Substitutions in a 79-residue minibinder against a DUF4286 domain-containing protein

The target is a DUF4286 domain-containing protein; the sequence shown may be one domain of it.

Target sequence: MIIYNVTVKVEAGIADAWLEWLLNEHIPDIMATECFSDYKVVRLLEVDDTEGPTYAIQYHADSKALYNHYIIKHAADMRQKSFDKWGERFIAFRSVMQIVK

Starting binder sequence: MSRKYYIRVVRFARQLLELARRQGGLNPLIRGILIRIKETMEDLIESNNGSLDEEEEKLYRELKIVYKQLKDYIKEHNQ

The predicted pose of the binder on its target:
């Protein structure tokens, strides 16, 4: 199992609207690509929240091939949609992990 | 991208590196940040046609410092 992890700091002024958009539009769009079988949304604790909250969105891909397909075919468009909506008001760092157990 | 945006990228990267130092692990996250910081450094130069003013030079140096710190973290935590 592969985890595609997106760690995001969201400007405080948009955080509620961004989270609503994330859950109701963005995640559904990503899941509709059929590259991922599940997801989790978590908020990071013990991190400086002065500029806004930090979330991690973890998409579960059943294989590296499905993850690679998402990156090649869909990721750029999904990043552009996010930027078109929110511009510079959020910052994302992306990483990939494999579930060991 | 605006100068405020680049400053916020540096700050966020430092926050996550500090979290990693306290908790240990997190090499996949730190590698992702490393890539993003390198891209940010390249974008800062490209956006200004290779000619940075005093504030942009300071920002570029901060990105470089953070980049080094991220690389050192990964090296120290062998993954």
């Amino acid at each position: 199992m592969i985890i595609y992890n997106v760690t995001v700091k969201v400007e405080a002024g948009i955080a509620d609207a961004w989270l609503e958009w994330l859950l109701n539009e963005h995640i559904p769009d990503i899941m509709a690509t059929e590259c991922f079988s599940d997801y989790k949304v978590v908020r990071l604790l013990e991190v400086d929240d002065t500029e806004g909250p930090t979330y991690a969105i973890q998409y579960h891909a059943d294989s590296k091939a499905l993850y690679n397909h998402y990156i090649i075919k869909h990721a750029a468009d999904m990043r552009q949609k996010s930027f078109d909506k929110w511009g510079e008001r959020f910052i994302a760092f992306r990483s990939v992990m494999q579930i060991v157990k | 991208m605006s100068r405020k945006y680049y400053i916020r990228v540096v700050r966020f990267a430092r926050q996550l590196l500090e979290l990693a130092r306290r908790q240990g692990g997190l090499n996949p996250l730190i590698r992702g940040i490393l890539i993003r910081i390198k891209e940010t450094m390249e974008d800062l130069i490209e956006s200004n046609n290779g000619s940075l003013d005093e504030e942009e030079e300071k920002l570029y140096r901060e990105l470089k410092i953070v980049y080094k710190q991220l690389k050192d973290y990964i090296k120290e935590h062998n993954q």

Every structure and every outcome described here was computed, not measured at the bench.

The first trial paired S2T with F12Y. In the starting design, which was the first reference, binder Ser2 lay in the loop before helix 1 and hydrogen-bonded to target Glu88 through both its backbone and its side chain. Binder Phe12, on helix 1, lay against target Thr7, Val8, Lys9, Thr54, Ile91 and Phe93. Relative to the reference, the predicted affinity of the binder for the target was lowered, so the starting design stayed in place. Thr2 kept both hydrogen bonds, while Tyr12 kept only Lys9 and Phe93 from the old set and added a hydrogen bond to Thr54. The likelier weak point is the tyrosine, whose hydroxyl brought polarity into a largely nonpolar contact, but the two changes were not separated.

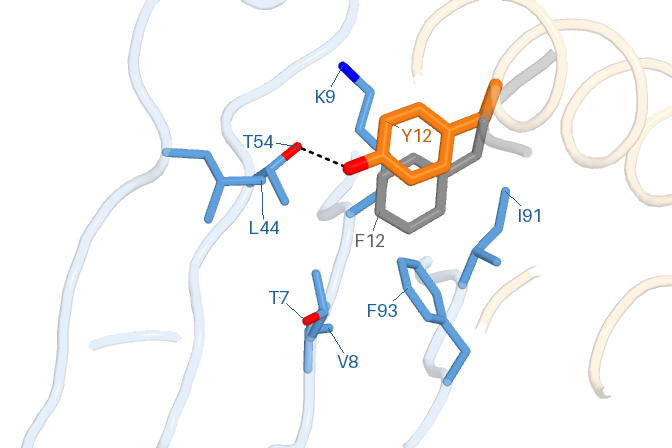
Close-up of F12Y, with the old side chain in gray, the new one in orange and the target's residues, including Lys9, Thr54, Ile91 and Phe93, in blue. The close-ups each come from a single predicted structure, whose polar contacts are dashed; the text counts only contacts that most of the models share.

The second trial combined M1H and A13G. Binder Met1, in the loop at the start of the chain, rested on target Phe83 and Glu88, and binder Ala13, on helix 1, sat against target Phe93. The M1H and A13G variant was predicted to lose a great deal of affinity, and the reference did not change. His1 hydrogen-bonded to Glu88 but gave up Phe83, and Gly13 made little more than a glancing approach to Phe93. Both substitutions removed nonpolar surface from the interface, which may be part of the reason; the contacts do not show which mattered more.

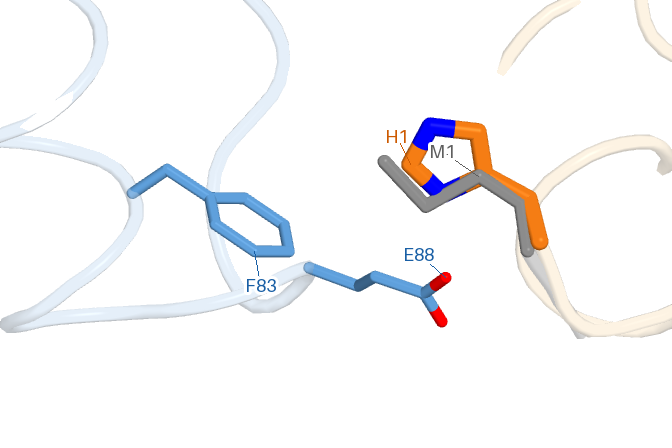
Close-up of M1H beside target Phe83 and Glu88.

The third trial made R11Y and F12L, neighbors on helix 1. In the reference, binder Arg11 formed a salt bridge with target Glu51, and Phe12 held the broad contact described above. With these substitutions, the overall complex was predicted to be about as tightly bound as before, so the reference was kept. Tyr11 exchanged the salt bridge for a hydrogen bond to target Asp48, and Leu12 touched only Lys9 and Ile91. Elsewhere, binder Arg8 picked up a salt bridge with target Glu11. Gains and losses probably offset each other.

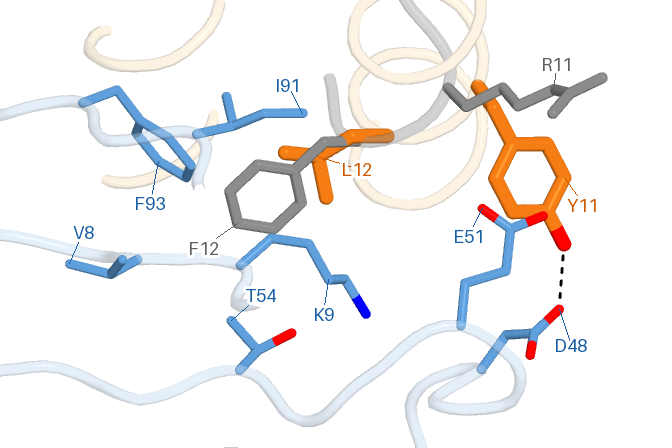
Close-up of F12L and R11Y, with target Lys9, Asp48, Glu51, Ile91 and Phe93 among the residues drawn.

Consider next Y5R with R8A, both on helix 1. Binder Tyr5 lay on target Glu88 and Ile91; binder Arg8 lay on Ile91 and used its side chain to hydrogen-bond to the backbone of Glu88. Relative to the reference, the predicted affinity was neither raised nor lowered, and the starting design remained the reference. Arg5 stayed near Glu88 and Ile91 and its side chain reached the backbone of Glu88 and Phe90, whereas Ala8 hardly met Ile91 and Met1 lost its contacts. The new arginine may have made up for the shortened side chain at position 8.

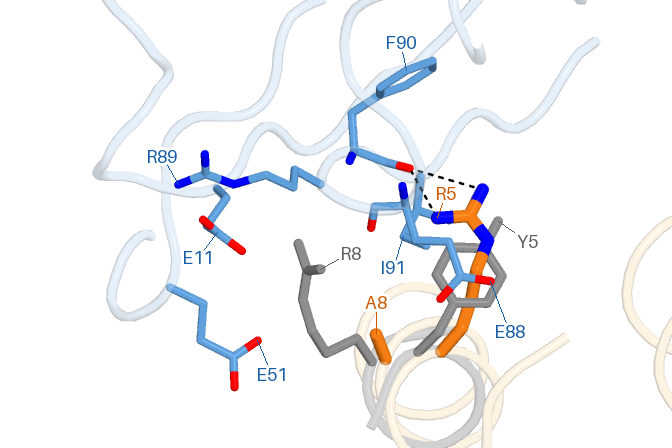
Close-up of Y5R and R8A, with target Glu88, Phe90 and Ile91 among the residues drawn.

The fifth trial brought together R8F and F12M. The residues replaced were again Arg8, at Glu88 and Ile91, and Phe12, at the center of helix 1's contact with the strands. The R8F and F12M variant was predicted to lose affinity, and the reference stood. Phe8 lay on target Lys9, Glu11 and Ile91, but Met12 no longer met Thr7, Val8 or Thr54, and binder Val9 and Ala13 drew away from Phe93. One plausible reading is that the added contact at position 8 did not repay the loss of an aromatic ring at position 12.

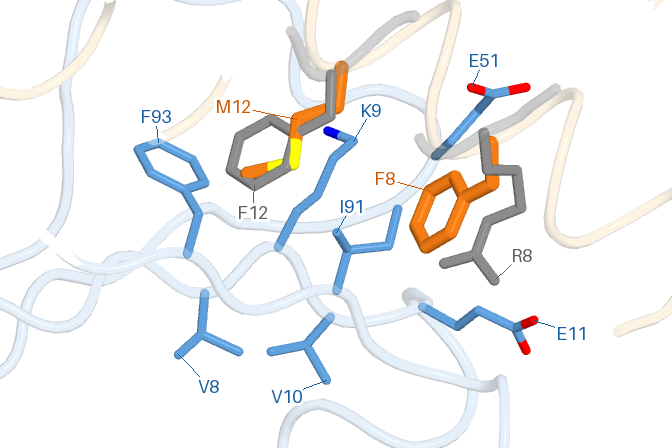
Close-up of F12M and R8F, with target Lys9, Glu11, Ile91 and Phe93 among the residues drawn.

The sixth trial tested R8F again, now with P28S. Binder Pro28, on helix 2, touched target Met97. With this pair, the overall complex was predicted to be bound about as tightly as the reference, which was retained. Phe8 covered Lys9 and Ile91, Ser28 still reached Met97, and Phe12 lost Thr7 and Val8. Since R8F came out even here, F12M may have contributed to the drop in the previous trial, though the different partners keep that uncertain.

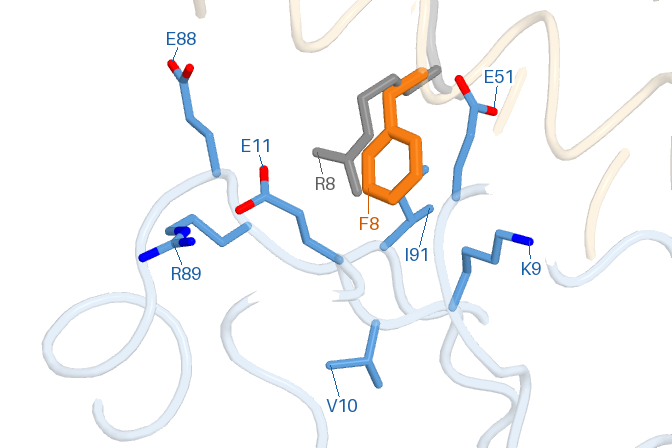
Close-up of R8F, with target Lys9, Glu88 and Ile91 among the residues drawn.

Consider Y5W and L16I, both on helix 1. Tyr5 rested on target Glu88 and Ile91, and binder Leu16 on target Phe93. Relative to the reference, the predicted affinity was raised, and the double variant became the new reference. Trp5 kept the same two neighbors, Ile16 only grazed Leu44 and Phe93, and Arg8 gained a salt bridge with Glu11. Tryptophan's larger aromatic surface may have helped against Ile91, but the pair was not split, so neither substitution can claim the gain.

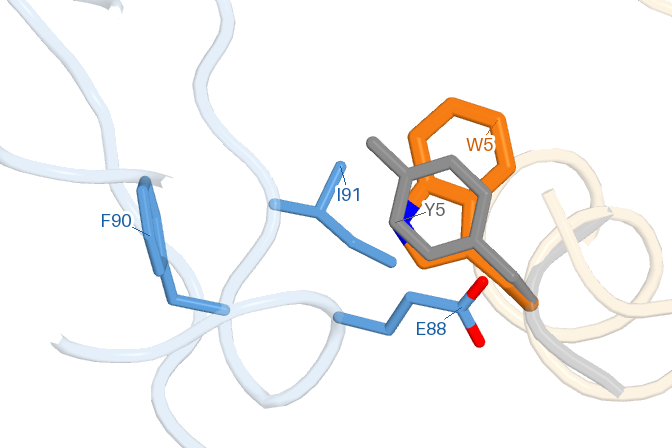
Close-up of Y5W beside target Glu88, Phe90 and Ile91.

The eighth trial was a single substitution, R8M. In the new reference, Arg8 formed the salt bridge with target Glu11. The R8M variant was predicted to gain affinity, and it was carried forward. Met8 lay against target Glu51 instead, Trp5 gained a side-chain hydrogen bond to the backbone of Phe90, and Ile16 settled on Phe93. Because nothing else was altered, the gain belongs to this substitution. Methionine is long, flexible and uncharged, so it may have fitted among its neighbors without the cost of drying a charged group.

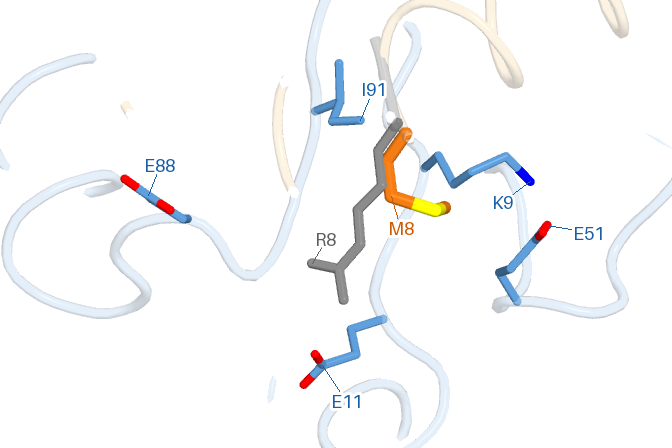
Close-up of R8M, with target Lys9, Glu11, Glu51, Glu88 and Ile91 drawn.

The ninth trial joined S2D to I33H. Ser2 still made its backbone and side-chain hydrogen bonds to target Glu88, and binder Ile33, on helix 2, lay on target Phe93. With both substitutions, the overall complex was predicted to be far more loosely bound, and the reference was unchanged. The model no longer settled on a reliable binding arrangement, so there are no new contacts to interpret. An aspartate facing Glu88 would set negative charge against negative charge, and a histidine would put a more polar group on Phe93; either could have contributed.

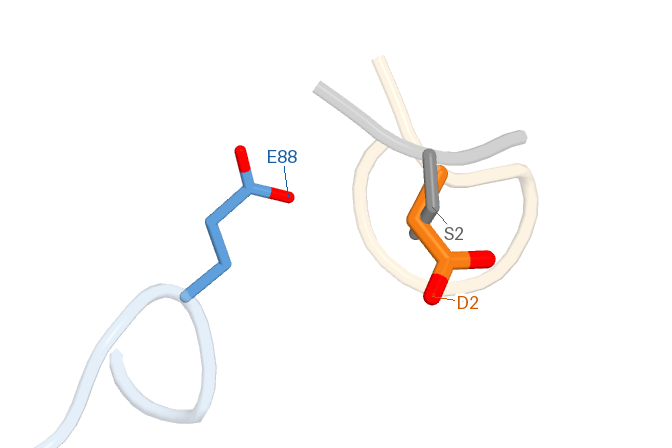
Close-up of S2D beside target Glu88.

Consider M8W together with R11F. Met8 touched target Glu51, and Arg11 formed a salt bridge with the same residue. Relative to the reference, the predicted affinity was lowered, so Met8 and Arg11 were kept. Trp8 spread over Lys9, Val10, Glu11, Arg89, Phe90 and Ile91 and hydrogen-bonded to Glu51, while Phe11 moved onto Asp48. The contacts do not explain the drop well: the salt bridge was lost, but it had also been lost with R11Y, in a pair that came out even.

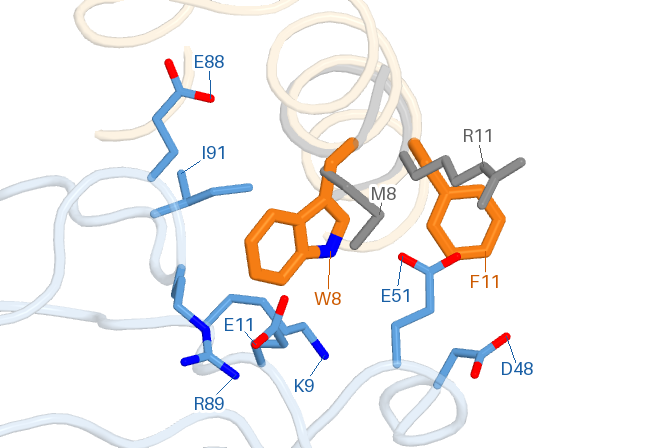
Close-up of M8W and R11F, with target Lys9, Glu11, Asp48, Glu51 and Ile91 among the residues drawn.

The next trial made K4R and R36K. Binder Lys4, on helix 1, came only loosely near target Glu11. Binder Arg36, on helix 2, used its side chain to hydrogen-bond to the backbone of target Ala92 but sat close to the like charge of target Arg94. The K4R and R36K variant was predicted to gain affinity and became the reference. Arg4 formed a salt bridge with Glu11, and Lys36 kept its hydrogen bond while also lying on Phe93. The new pairing of opposite charges is a likely contributor, though the gain belongs to the two substitutions jointly.

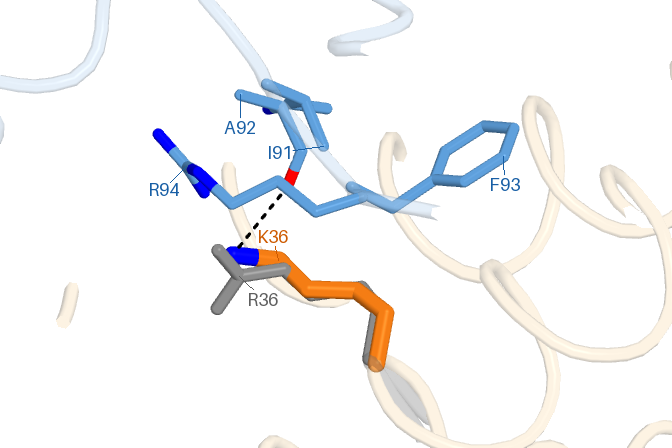
Close-up of R36K beside target Ile91, Ala92, Phe93 and Arg94.

The twelfth trial placed G32D beside K36W on helix 2. Binder Gly32 passed close to target Phe93, Arg94 and Ser95 without firm contact, and Lys36 held Phe93 and the backbone of Ala92. With this pair, the overall complex was predicted to be far more loosely bound, and the reference was kept. No dependable pose emerged. Both new side chains were bulkier than the old ones, so crowding against the strand is possible, but without a pose it cannot be confirmed.

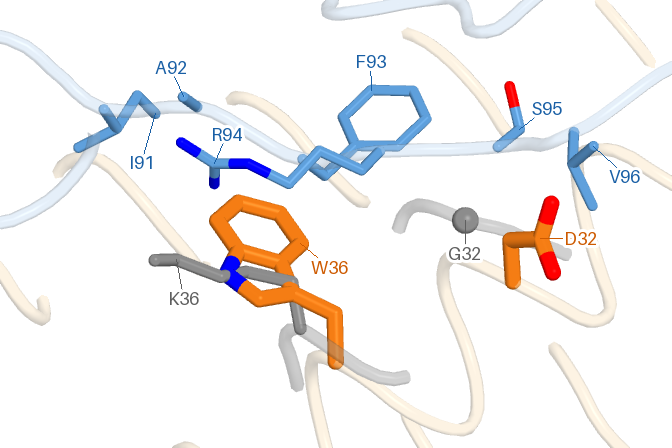
Close-up of K36W and G32D, with target Ala92, Phe93, Arg94 and Ser95 among the residues drawn.

Consider I33M with N78T. Ile33 lay on target Phe93, while binder Asn78, in the loop at the end of the chain, had no steady contact with the target. Relative to the reference, the predicted affinity was raised, and both substitutions were carried forward. Met33 still lay on Phe93, and Thr78 remained without a steady contact. A longer, more flexible nonpolar side chain may have suited the face of Phe93 better, but the listed contact is the same before and after, and a share for N78T cannot be excluded.

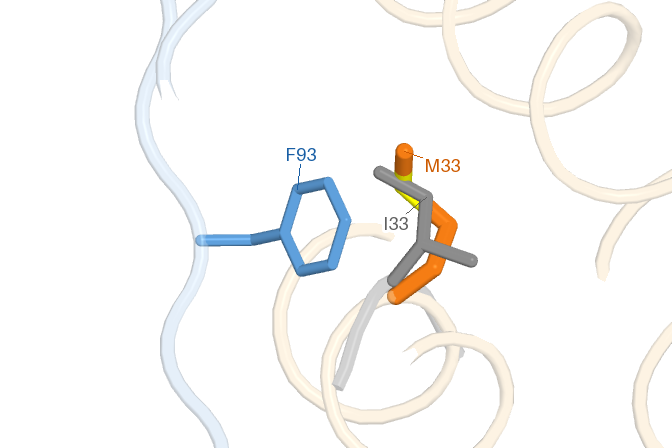
Close-up of I33M beside target Phe93.

The fourteenth trial combined G32Y and K36R. Gly32 again ran close to Phe93, Arg94 and Ser95, and Lys36 touched Ala92 and Phe93 while hydrogen-bonding to the backbone of Ala92. The G32Y and K36R variant was predicted to lose a great deal of affinity, so the reference remained. Again the model found no pose to trust. Arginine had occupied position 36 in earlier references, which makes the bulky tyrosine at position 32 the stronger suspect, although it was never tried alone.

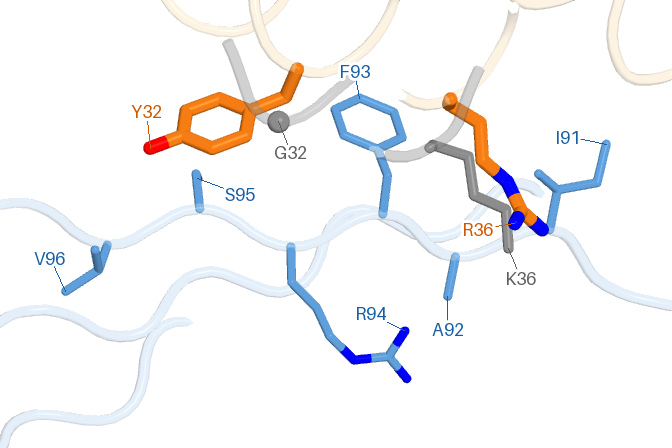
Close-up of G32Y and K36R, with target Ala92, Phe93, Arg94 and Ser95 among the residues drawn.

The fifteenth trial made N48V, near the end of helix 2, and E54P, in helix 3. Neither binder Asn48 nor binder Glu54 had a steady contact with the target. With these substitutions, the overall complex was predicted to be far more loosely bound, and the reference held. No trustworthy pose was produced. Lost contacts at these two positions cannot account for the fall; a disturbance of the binder's own fold is possible, since proline restricts the backbone, but nothing here shows it directly.

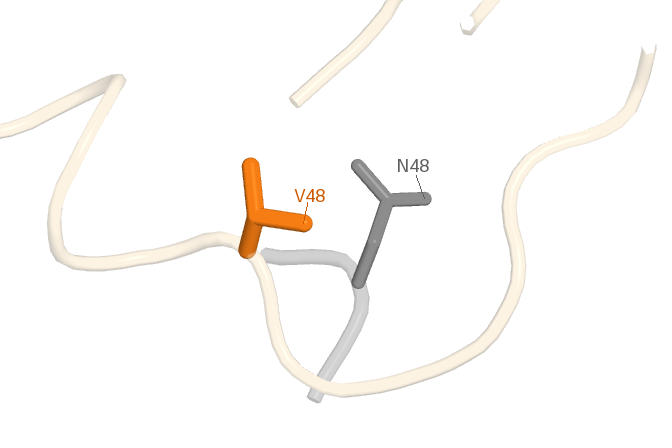
Close-up of N48V laid onto the earlier design's pose, with no target residue close enough to be drawn.

Consider, finally, R11K alone. Arg11 formed its salt bridge with target Glu51. Relative to the reference, the predicted affinity was neither raised nor lowered, and Arg11 was retained. Lys11 made the same salt bridge, which fits the simple view that either positive side chain can serve here.

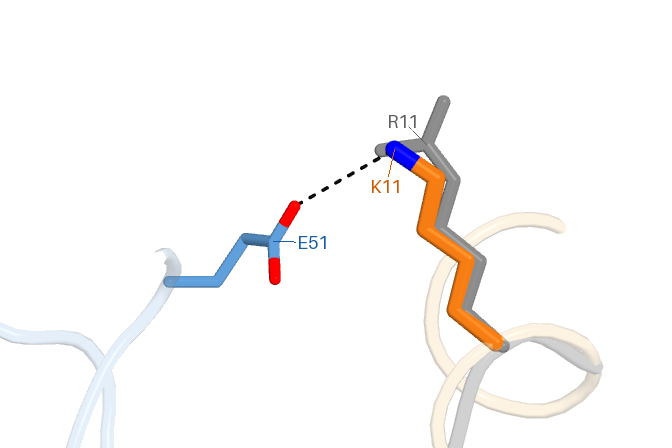
Close-up of R11K beside target Glu51.

The best design overall was therefore the one reached with I33M and N78T. It also carries Y5W, L16I, R8M, K4R and R36K, and was predicted to bind far better than the starting design.

Final binder sequence: MSRRWYIMVVRFARQILELARRQGGLNPLIRGMLIKIKETMEDLIESNNGSLDEEEEKLYRELKIVYKQLKDYIKEHTQ

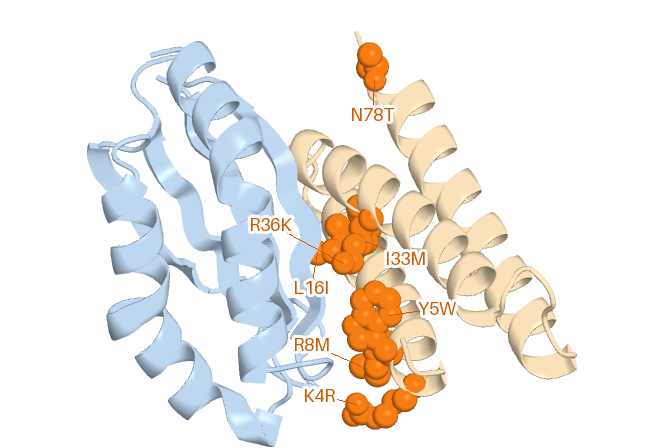
The whole final complex, with the target in pale blue, the binder in pale orange and the side chains that differ from the start as orange spheres.

What this target wants, as far as the predictions go, is a nonpolar helical face against the strand residues Ile91 and Phe93, edged with positive charge. On helix 1, they favor phenylalanine at position 12: leucine came out even in a pair, while tyrosine and methionine appeared in pairs that fell. Tryptophan at 5 and isoleucine at 16 arrived together in a gain, so their shares are unknown. Methionine at 8 has the clearest support, having been tested alone; alanine and phenylalanine there brought no gain in their pairs, and tryptophan was in a pair that fell.

Around that face, the predictions favor arginine at 4 to meet Glu11, and arginine or lysine at 11 to meet Glu51, although the even result with R11Y suggests that the second salt bridge is not indispensable. Serine at 2 suits Glu88, where an added negative charge looks risky. On helix 2, they favor methionine at 33 against Phe93 and lysine at 36 to hold the backbone of Ala92, each with the doubt that comes from a paired test.

The predictions also advise caution. Both replacements of Gly32 accompanied large losses, so that position is best left small. Met1 and Ala13 are best kept, since changing them together was costly. Positions 48 and 54 show that residues far from the target are not automatically free to change.